User: How can a nanobody grip a helical surface where greasy side chains lie among charged ones? My target is a carboxymuconolactone decarboxylase-like domain-containing protein from the Nitrospinae/Tectomicrobia group.

Target: MPDETRYQKGLANRAKAFGEEGEERRKAFEQASPDFARFVTEEIYGGLYERQGIDPKMREAVILAILCARGMTREFEHHAHAALNLGMAKRELQEIIMVCAYYAGAPHAVGANRASLSVFQERGI

Starting nanobody: QLQLVESGGGLVQAGGSMRLSCAASRNIAVFLMGWHRQAPGKQRELVAKIGLLRITYADSVKGRFTISRDNTKNTVYLQMNSLKVEDTAVYYCAAFSVPEEQLYWGQGTQVTVSS

This is the structural model for those sequences.
């Protein structure tokens, strides 16, 4: 895939997942490190996110589980928003956290749950 | 935190070869890694980048430079062949963590190519 086409698809996929707040973060990164920001957009959002082996909701579920298992609460919050933007139901996100409580351990699942409650409150759900 | 330390720079005659190393303080297997360079009075520019799926080079170094990584040593390499005077620059290693959304830079290593 040509690098320019990959880049444009990456911009679109990222915007769809992370919305206006994600676009603010992307632009700040691009201003600080334009070459690396482009690399990330092409490789992740124009590459990984363009793969068709699983759908976007399933991809976010995998990402959420990994972030929970690693105790990455802020990044979990970002991807909880992305999951909801991409059509995941609140109940589905709560079920993912329940699975993580057994497979990743309770302390990390408690952190993820607190992050999810913040996300639900911000969105009025 | 990730610390990156470049080494292997120095003086080399035009037409020669040199290998730069970038040692990471922890596992870099899943990082997006790159080499950049900055010549005096110029902007820092991309030289080579290596992700999980792709390797990409700047046009000015294609066919002469090779980026690689050894995950058992947490090290990224830049093999530079057929060096030219215009390759003279400080070379920086960079790493981006996808999950952390964090970019890390090394301190740089000087490469000087004499005619």
């Amino acid at each position: 895939m040509p690098d320019e086409t990959r880049y444009q698809k990456g911009l679109a996929n990222r915007a769809k997942a992370f919305g206006e707040e994600g676009e603010e973060r992307r632009k700040a990164f691009e201003q600080a490190s334009p070459d690396f920001a482009r690399f990330v957009t092409e490789e992740i959002y124009g590459g990984l996110y363009e793969r068709q082996g699983i759908d976007p909701k399933m991809r976010e579920a995998v990402i959420l589980a990994i972030l929970c298992a690693r105790g990455m609460t802020r990044e979990f919050e970002h991807h909880a928003h992305a999951a909801l933007n991409l059509g995941m139901a609140k109940r589905e996100l709560q079920e993912i956290i329940m699975v993580c409580a057994y497979y990743a351990g309770a302390p990390h699942a408690v952190g993820a749950n607190r992050a999810s409650l913040s996300v639900f409150q911000e969105r009025g759900i | 935190q990730l610390q990156l330390v470049e080494s292997g720079g120095g003086l080399v005659q035009a037409g020669g070869s040199m290998r730069l190393s970038c040692a990471a303080s922890r596992n870099i297997a899943v990082f997006l890694m790159g080499w950049h360079r900055q010549a005096p009075g110029k902007q820092r520019e991309l030289v080579a980048k290596i992700g999980l799926l792709r390797i990409t080079y700047a046009d000015s170094v294609k066919g002469r430079f090779t980026i690689s990584r050894d995950n058992t040593k947490n090290t990224v390499y830049l093999q530079m062949n057929s060096l030219k005077v215009e390759d003279t620059a400080v070379y920086y290693c960079a790493a981006f963590s996808v999950p952390e959304e964090q970019l890390y830079w090394g301190q740089g290593t000087q490469v000087t190519v004499s005619s």

Reply: It has to bury nonpolar surface without stranding charges away from water. The complexes discussed here are models, and every outcome is predicted from them rather than measured. Numbering runs sequentially along each chain, without an antibody scheme.

User: Explain whether the binder variant A95L/F96I gains or loses predicted affinity compared with the start.

Reply: In CDR3, Ala95 grazes target Phe36, while Phe96 rests against target Phe29, Phe36 and Val40. The variant loses predicted affinity, so the start remains the incumbent, the best design so far. Leu95 finds no lasting partner and Ile96 misses Phe29, suggesting that the ring's reach matters.

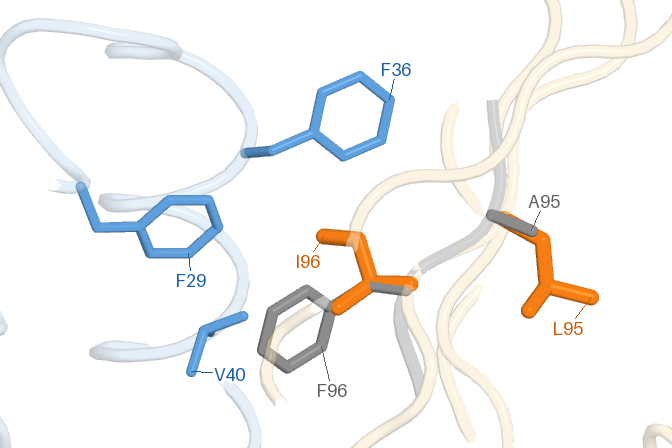
A95L/F96I is shown with target Phe29, Phe36 and Val40, with old side chains gray, new ones orange and target residues blue. Here and below, any dashes link polar atoms that lie close in one sampled model; a bond that most other predictions lack is treated as absent in the text.

User: Is modelled binding impaired by R54P/A94E?

Reply: Arg54 in CDR2 pairs with target Asp3 beside Arg6, and binder Ala94 contacts target Phe36. Yes, modelled binding is severely impaired. No reliable pose emerges, but burying a carboxylate against Phe36 could be costly.

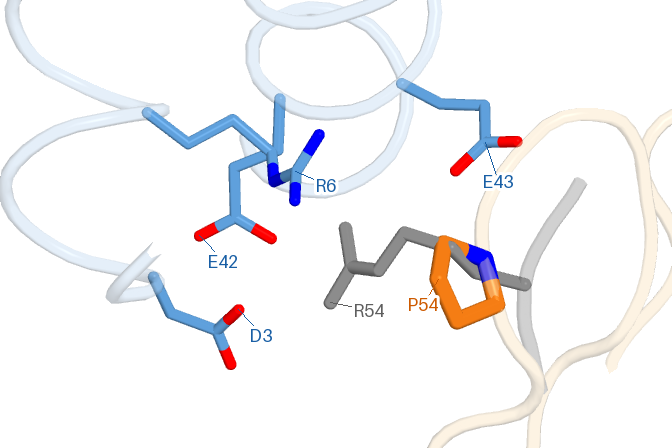
R54P is overlaid on the incumbent's pose near target Asp3 and Arg6.

User: Tell me plainly whether K49M/P99Y helps or harms predicted binding.

Reply: Lys49 in CDR2 lies against target Phe39 and salt-bridges Glu42; Pro99 in CDR3 meets target Arg70 and Met72. It harms predicted binding. Tyr99 keeps proline's partners, and Met49 touches target Asp35, Phe36 and Phe39, which may not repay the lost salt bridge.

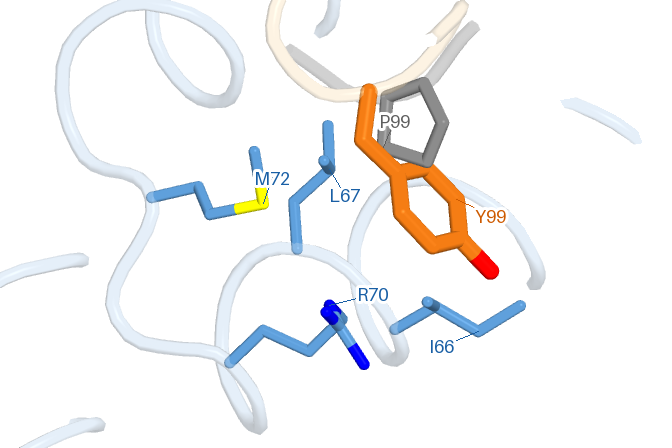
P99Y appears beside target Arg70 and Met72.

User: Assess whether L52I/F96T is likely to gain or lose affinity.

Reply: Leu52 in CDR2 skims target Glu43, and binder Phe96 covers target Phe29, Phe36 and Val40. It is likely to lose a great deal. No dependable complex forms; small, polar threonine probably suits that greasy patch poorly.

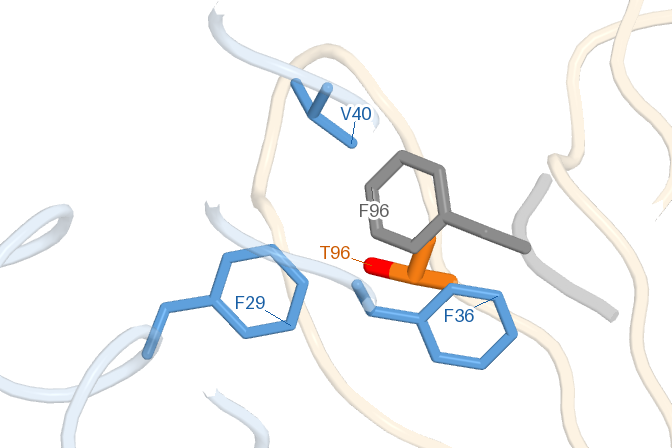
F96T faces target Phe29, Phe36 and Val40.

User: Does G51D/L53K/R54D gain or lose predicted affinity against the incumbent?

Reply: In CDR2, Gly51 brushes target Phe39 and Glu43, Leu53 has a backbone hydrogen bond to target Glu43, and Arg54 pairs with target Asp3. Predicted affinity falls steeply. The pose is uncertain, though the new aspartates plausibly repel the target's acids.

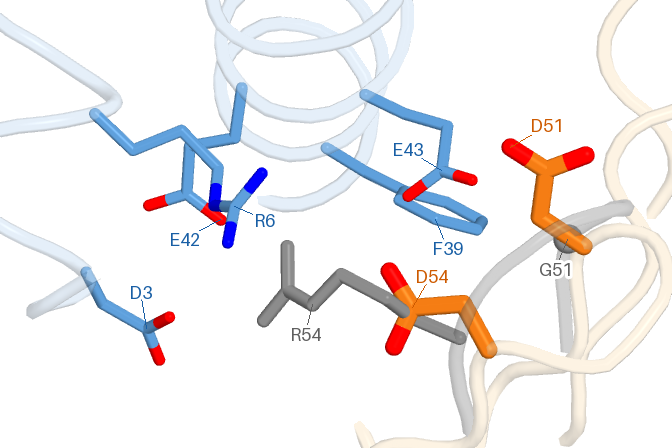
R54D and G51D are overlaid on the incumbent's pose near target Asp3, Phe39 and Glu43.

User: Is computed binding impaired by M33I/G51Y?

Reply: Met33 in CDR1 lightly touches target Phe36 and Phe39, and binder Gly51 skims target Phe39 and Glu43. Not at all; computed binding is enhanced, and this becomes the incumbent. Ile33 only grazes Phe36, while Tyr51 settles against Phe39. Binder His36 gains a hydrogen bond to target Ser33, and binder Lys49 a salt bridge to target Asp35. Binder Leu32 trades target Val40, Glu43 and Ile44 for Phe36. Either edit could drive this rearrangement.

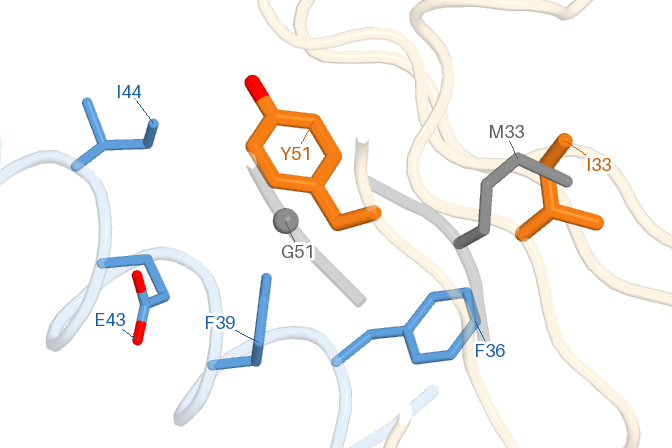
M33I/G51Y is drawn with target Phe36 and Phe39.

User: Does I33L/G34M help or harm in the model?

Reply: Ile33 and Gly34 of CDR1 both just reach target Phe36. It greatly harms modelled binding. No convincing pose results, perhaps because position 34 has little room for a side chain.

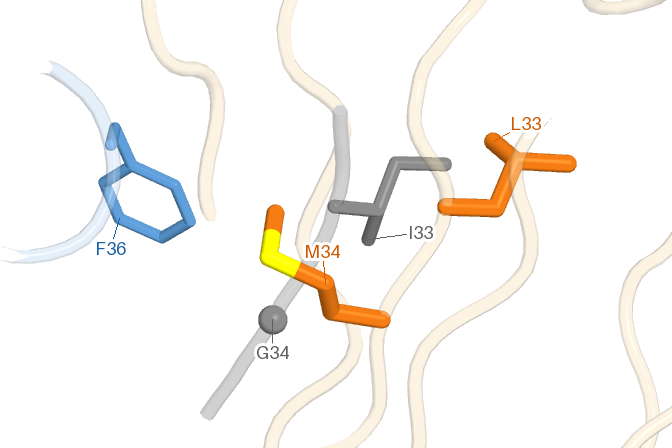
I33L/G34M appears beside target Phe36.

User: Is L32N/Y51F likely to gain or lose affinity?

Reply: Leu32 in CDR1 covers target Phe36 and Phe39, and binder Tyr51 shares Phe39. It is likely to lose heavily. The binder cannot be placed reliably; a polar amide between aromatic rings is one suspect, though the missing hydroxyl may also count.

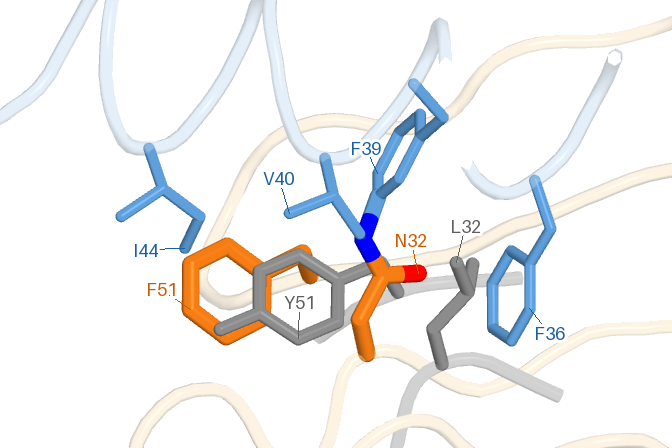
L32N/Y51F is shown with target Phe36, Phe39, Val40 and Ile44.

User: Explain whether I33L/G34I/Y51M gains or loses computed affinity.

Reply: Binder Ile33 and Gly34 skim target Phe36, while binder Tyr51 leans on target Phe39. It loses much computed affinity. With no trustworthy pose, crowding at position 34 is again only an inference.

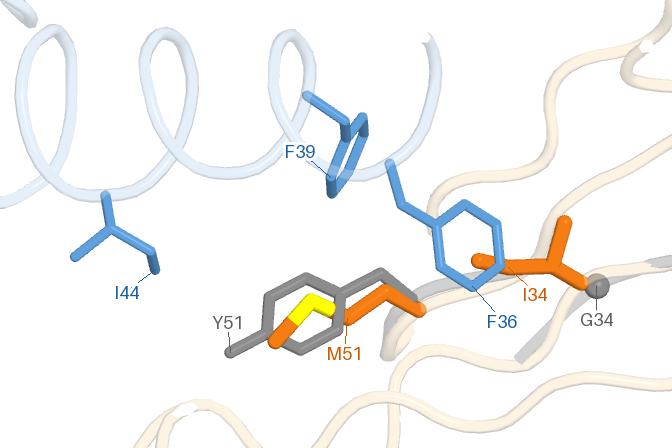
Y51M and G34I are overlaid on the incumbent's pose by target Phe36, Phe39 and Ile44.

User: Is predicted binding impaired by Y51G/T56G/L103I?

Reply: In CDR2, Tyr51 contacts target Phe39 and Thr56 has no regular partner; Leu103 in CDR3 meets target Phe29, Ala32 and Phe36. No, predicted binding improves, and all three edits carry forward. Ile103 keeps Phe29 and Phe36, and the glycines touch little or nothing. Binder Lys49 loses target Asp35, but binder Leu32 regains target Val40 and Ile44, so better seating may explain the gain.

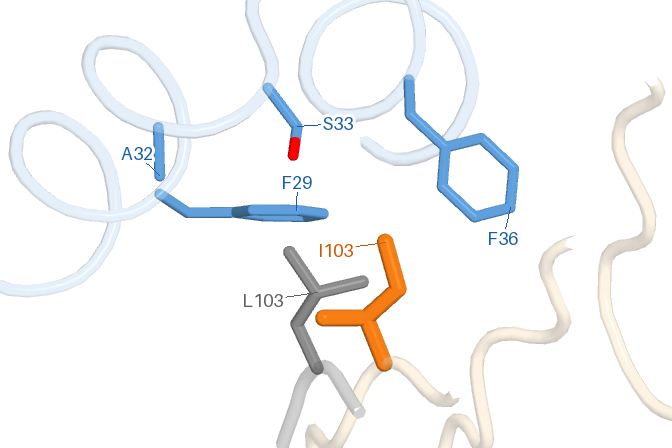
L103I is drawn with target Phe29, Ala32 and Phe36.

User: Tell me plainly whether G51M/E101A helps or harms modelled binding.

Reply: Binder Gly51 grazes target Phe39 and Glu43, and Glu101 in CDR3 salt-bridges target Arg25. It harms modelled binding badly. Met51 reaches Phe39 and Ala101 meets target Phe18, but the pose shifts. Binder Phe96 leaves target Phe36 and binder Arg54 loses target Glu42, probably outweighing the new contacts.

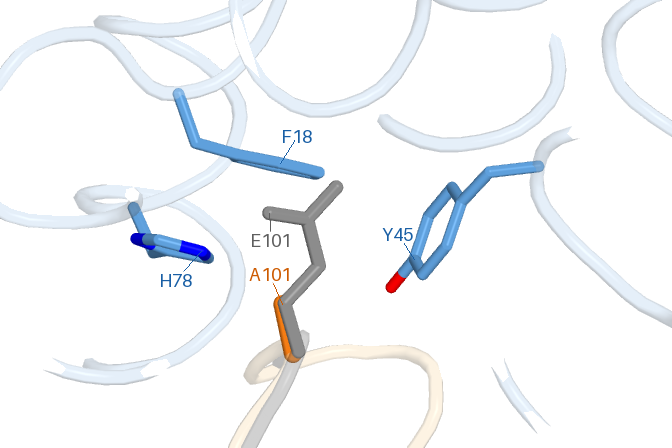
E101A is shown near target Phe18, Tyr45 and His78, with the old binder laid onto the new pose.

User: Assess whether R54H/I103L is likely to gain or lose affinity.

Reply: Binder Arg54 pairs with target Asp3, Glu42 and Glu43 but sits near positively charged Arg6; binder Ile103 contacts target Phe29 and Phe36. It is likely to gain, and becomes the incumbent. His54 hydrogen-bonds to Arg6 and Glu43, while Leu103 keeps both rings. Binder Leu53 adds target Leu48, and binder Glu101 swaps target Arg25 for His78. Largely neutral histidine may relieve repulsion, although neither edit is tested alone.

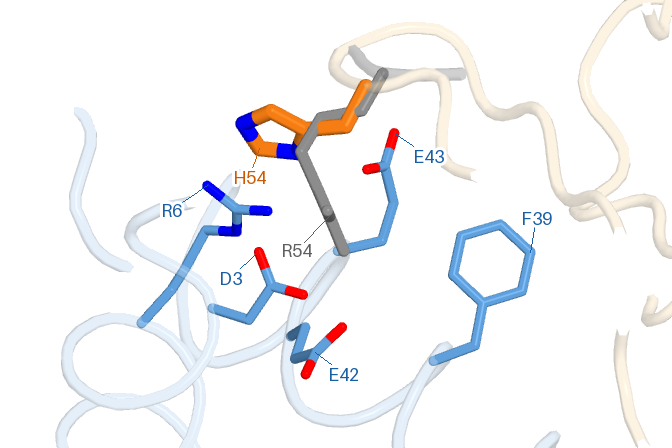
R54H appears with target Asp3, Arg6, Glu42 and Glu43.

User: Does P99E/L103S gain or lose predicted affinity?

Reply: Binder Pro99 rests on target Arg70 and Met72, and binder Leu103 on target Phe29 and Phe36. Predicted affinity drops sharply. Glu99 adds a salt bridge to Arg70, but Ser103 scarcely reaches Phe36. The ion pair apparently cannot replace the lost nonpolar cover.

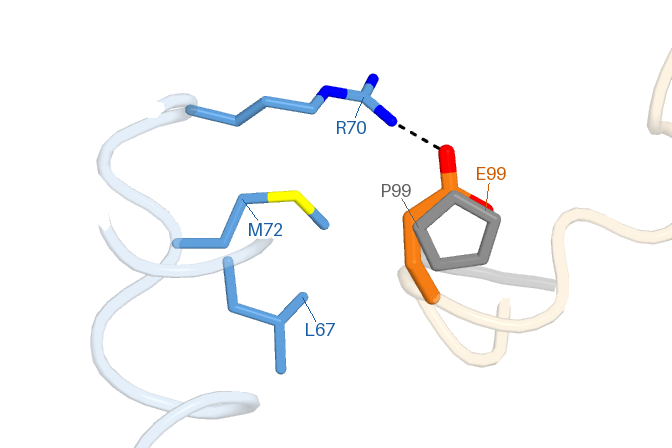
P99E faces target Leu67, Arg70 and Met72.

User: Is computed binding impaired by K49E/E101F?

Reply: Binder Lys49 touches target Phe39 and pairs with Glu42; binder Glu101 hydrogen-bonds to target His78. Yes, computed binding is strongly impaired. No clear pose remains, and reversing the charge opposite Glu42 is a plausible contributor.

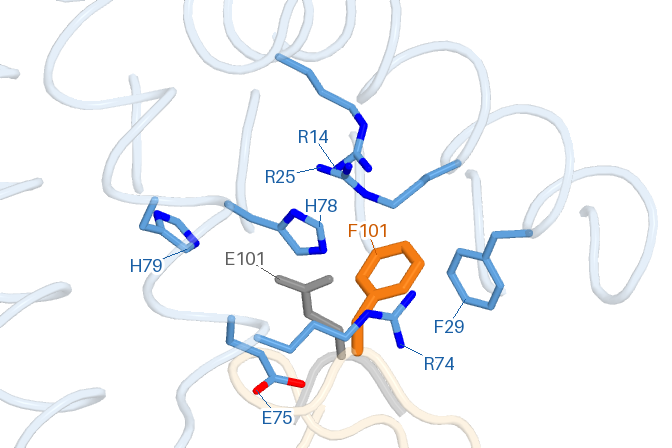
E101F is drawn near target Arg14, Arg25 and His78.

User: Does F31D/P99A help or harm predicted binding?

Reply: Phe31 in CDR1 makes no lasting contact, and binder Pro99 meets target Arg70 and Met72. Neither, really: predicted binding holds and the incumbent stays. Asp31 also lacks a partner, and Ala99 keeps only Met72, suggesting that the Arg70 contact is dispensable.

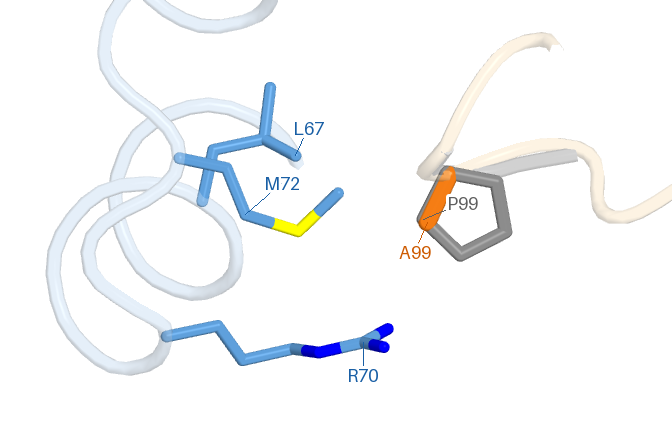
P99A sits beside target Leu67, Arg70 and Met72.

User: Is P99M/L103V likely to gain or lose affinity?

Reply: Binder Pro99 again touches target Arg70 and Met72, and binder Leu103 target Phe29 and Phe36. It is likely to lose. Met99 adds target Ile66 and Leu67, and Val103 keeps its partners, but binder Leu32 slips off Phe36. Shorter valine may fill the aromatic patch less well.

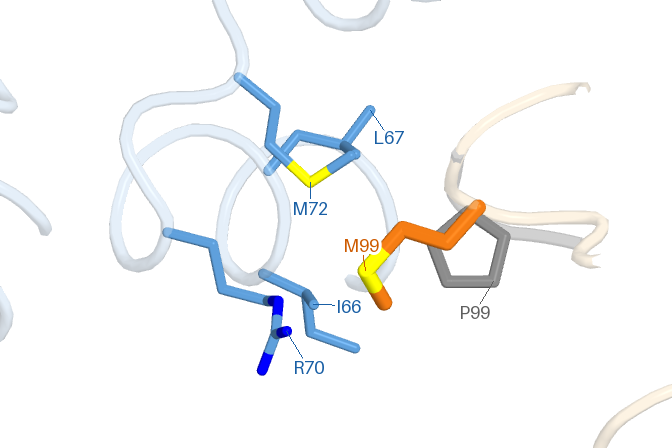
P99M is shown with target Ile66, Leu67, Arg70 and Met72.

User: Explain whether L32I/I50Y gains or loses modelled affinity.

Reply: Binder Leu32 spans target Phe36, Phe39, Val40, Glu43 and Ile44; Ile50 in CDR2 brushes Phe39. Neither; modelled affinity is roughly conserved, and the incumbent stands. Ile32 keeps the same partners and Tyr50 stays peripheral. Preserved packing may cushion the loss of several polar contacts, including binder Lys49's salt bridge.

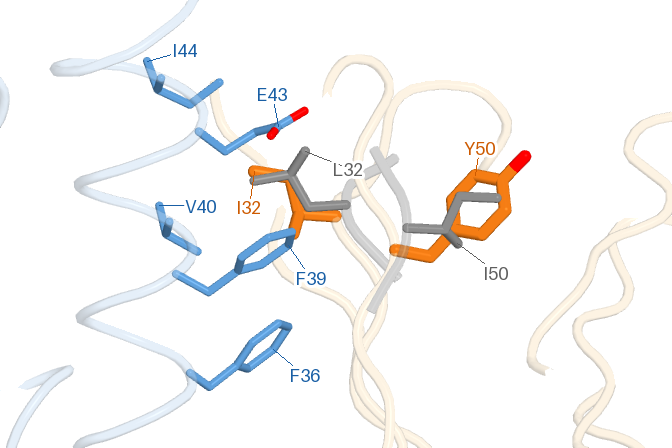
L32I/I50Y appears with target Phe36, Phe39, Val40 and Ile44.

User: Is predicted binding impaired by H54R/V98I/L103V?

Reply: Binder His54 hydrogen-bonds to target Arg6 and Glu43; in CDR3, Val98 meets target Ile44 and Leu103 covers target Phe29 and Phe36. Yes, predicted binding is greatly impaired. Ile98 and Val103 keep those partners and Arg54 recovers its salt bridges, but binder Leu52 and Leu53 lose their backbone hydrogen bonds to Glu43. That loss, renewed repulsion from Arg6 and the shorter valine could all contribute.

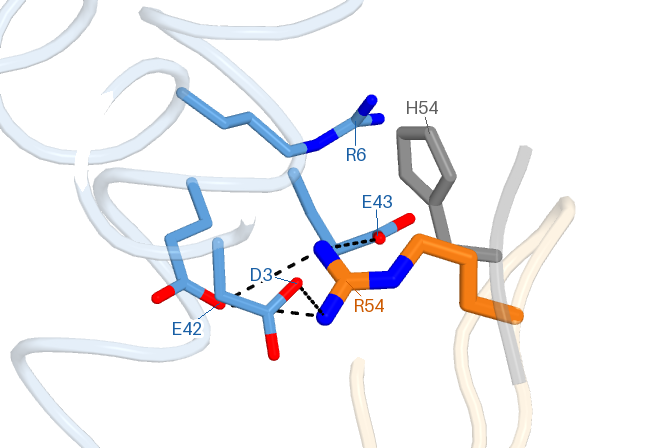
H54R is drawn with target Asp3, Arg6, Glu42 and Glu43.

User: Tell me plainly whether G34Y/L53Y helps or harms computed binding.

Reply: Binder Gly34 grazes target Phe36, and binder Leu53 lies along target Glu43, Gly47 and Leu48. It harms computed binding severely. Tyr53 adds target Arg51 and Tyr34 contacts target Phe36 and Phe39, but binder Leu32 and His36 both lose Phe36. The ring at position 34 seems to displace its neighbours.

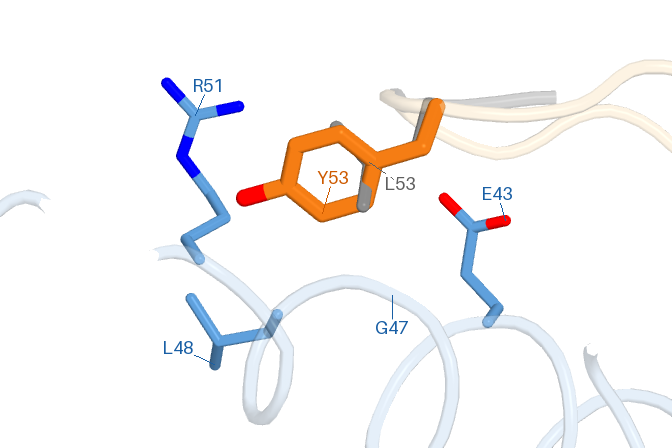
L53Y faces target Glu43, Gly47, Leu48 and Arg51.

User: Which design ranks best overall?

Reply: The R54H/I103L incumbent is predicted to bind far better than the start. With positions 51 and 103 back at their starting residues, its net edits are M33I/R54H/T56G.

Final nanobody: QLQLVESGGGLVQAGGSMRLSCAASRNIAVFLIGWHRQAPGKQRELVAKIGLLHIGYADSVKGRFTISRDNTKNTVYLQMNSLKVEDTAVYYCAAFSVPEEQLYWGQGTQVTVSS

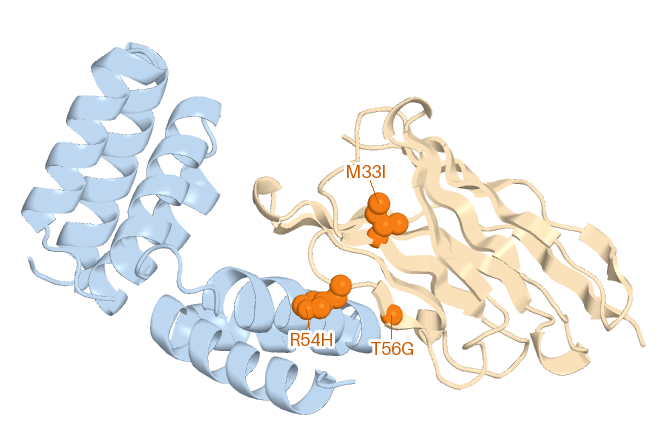
The final complex shows the target in pale blue and the binder in pale orange, with side chains that differ from the start as orange spheres.

User: What does this target want from a binder?

Reply: The predictions favor close nonpolar cover of target Phe29, Phe36, Phe39, Val40 and Ile44. On the binder, that means leucine or isoleucine at 32 and 103 and an aromatic Phe96, supported by Ala94, Val98 and framework His36.

Around that core, they favor binder Lys49 opposite target Glu42, backbone hydrogen bonds from binder positions 52 to 54 to target Glu43, and histidine at 54 beside target Arg6. Binder positions 31, 50 and 99 appear to tolerate some change.

They disfavor larger residues in place of binder Gly34, polar or shortened side chains over the aromatic patch, and acids in CDR2. Extra contacts at the rim do not appear to rescue a disturbed core. Because the edits come in groups, each single-position preference remains an inference.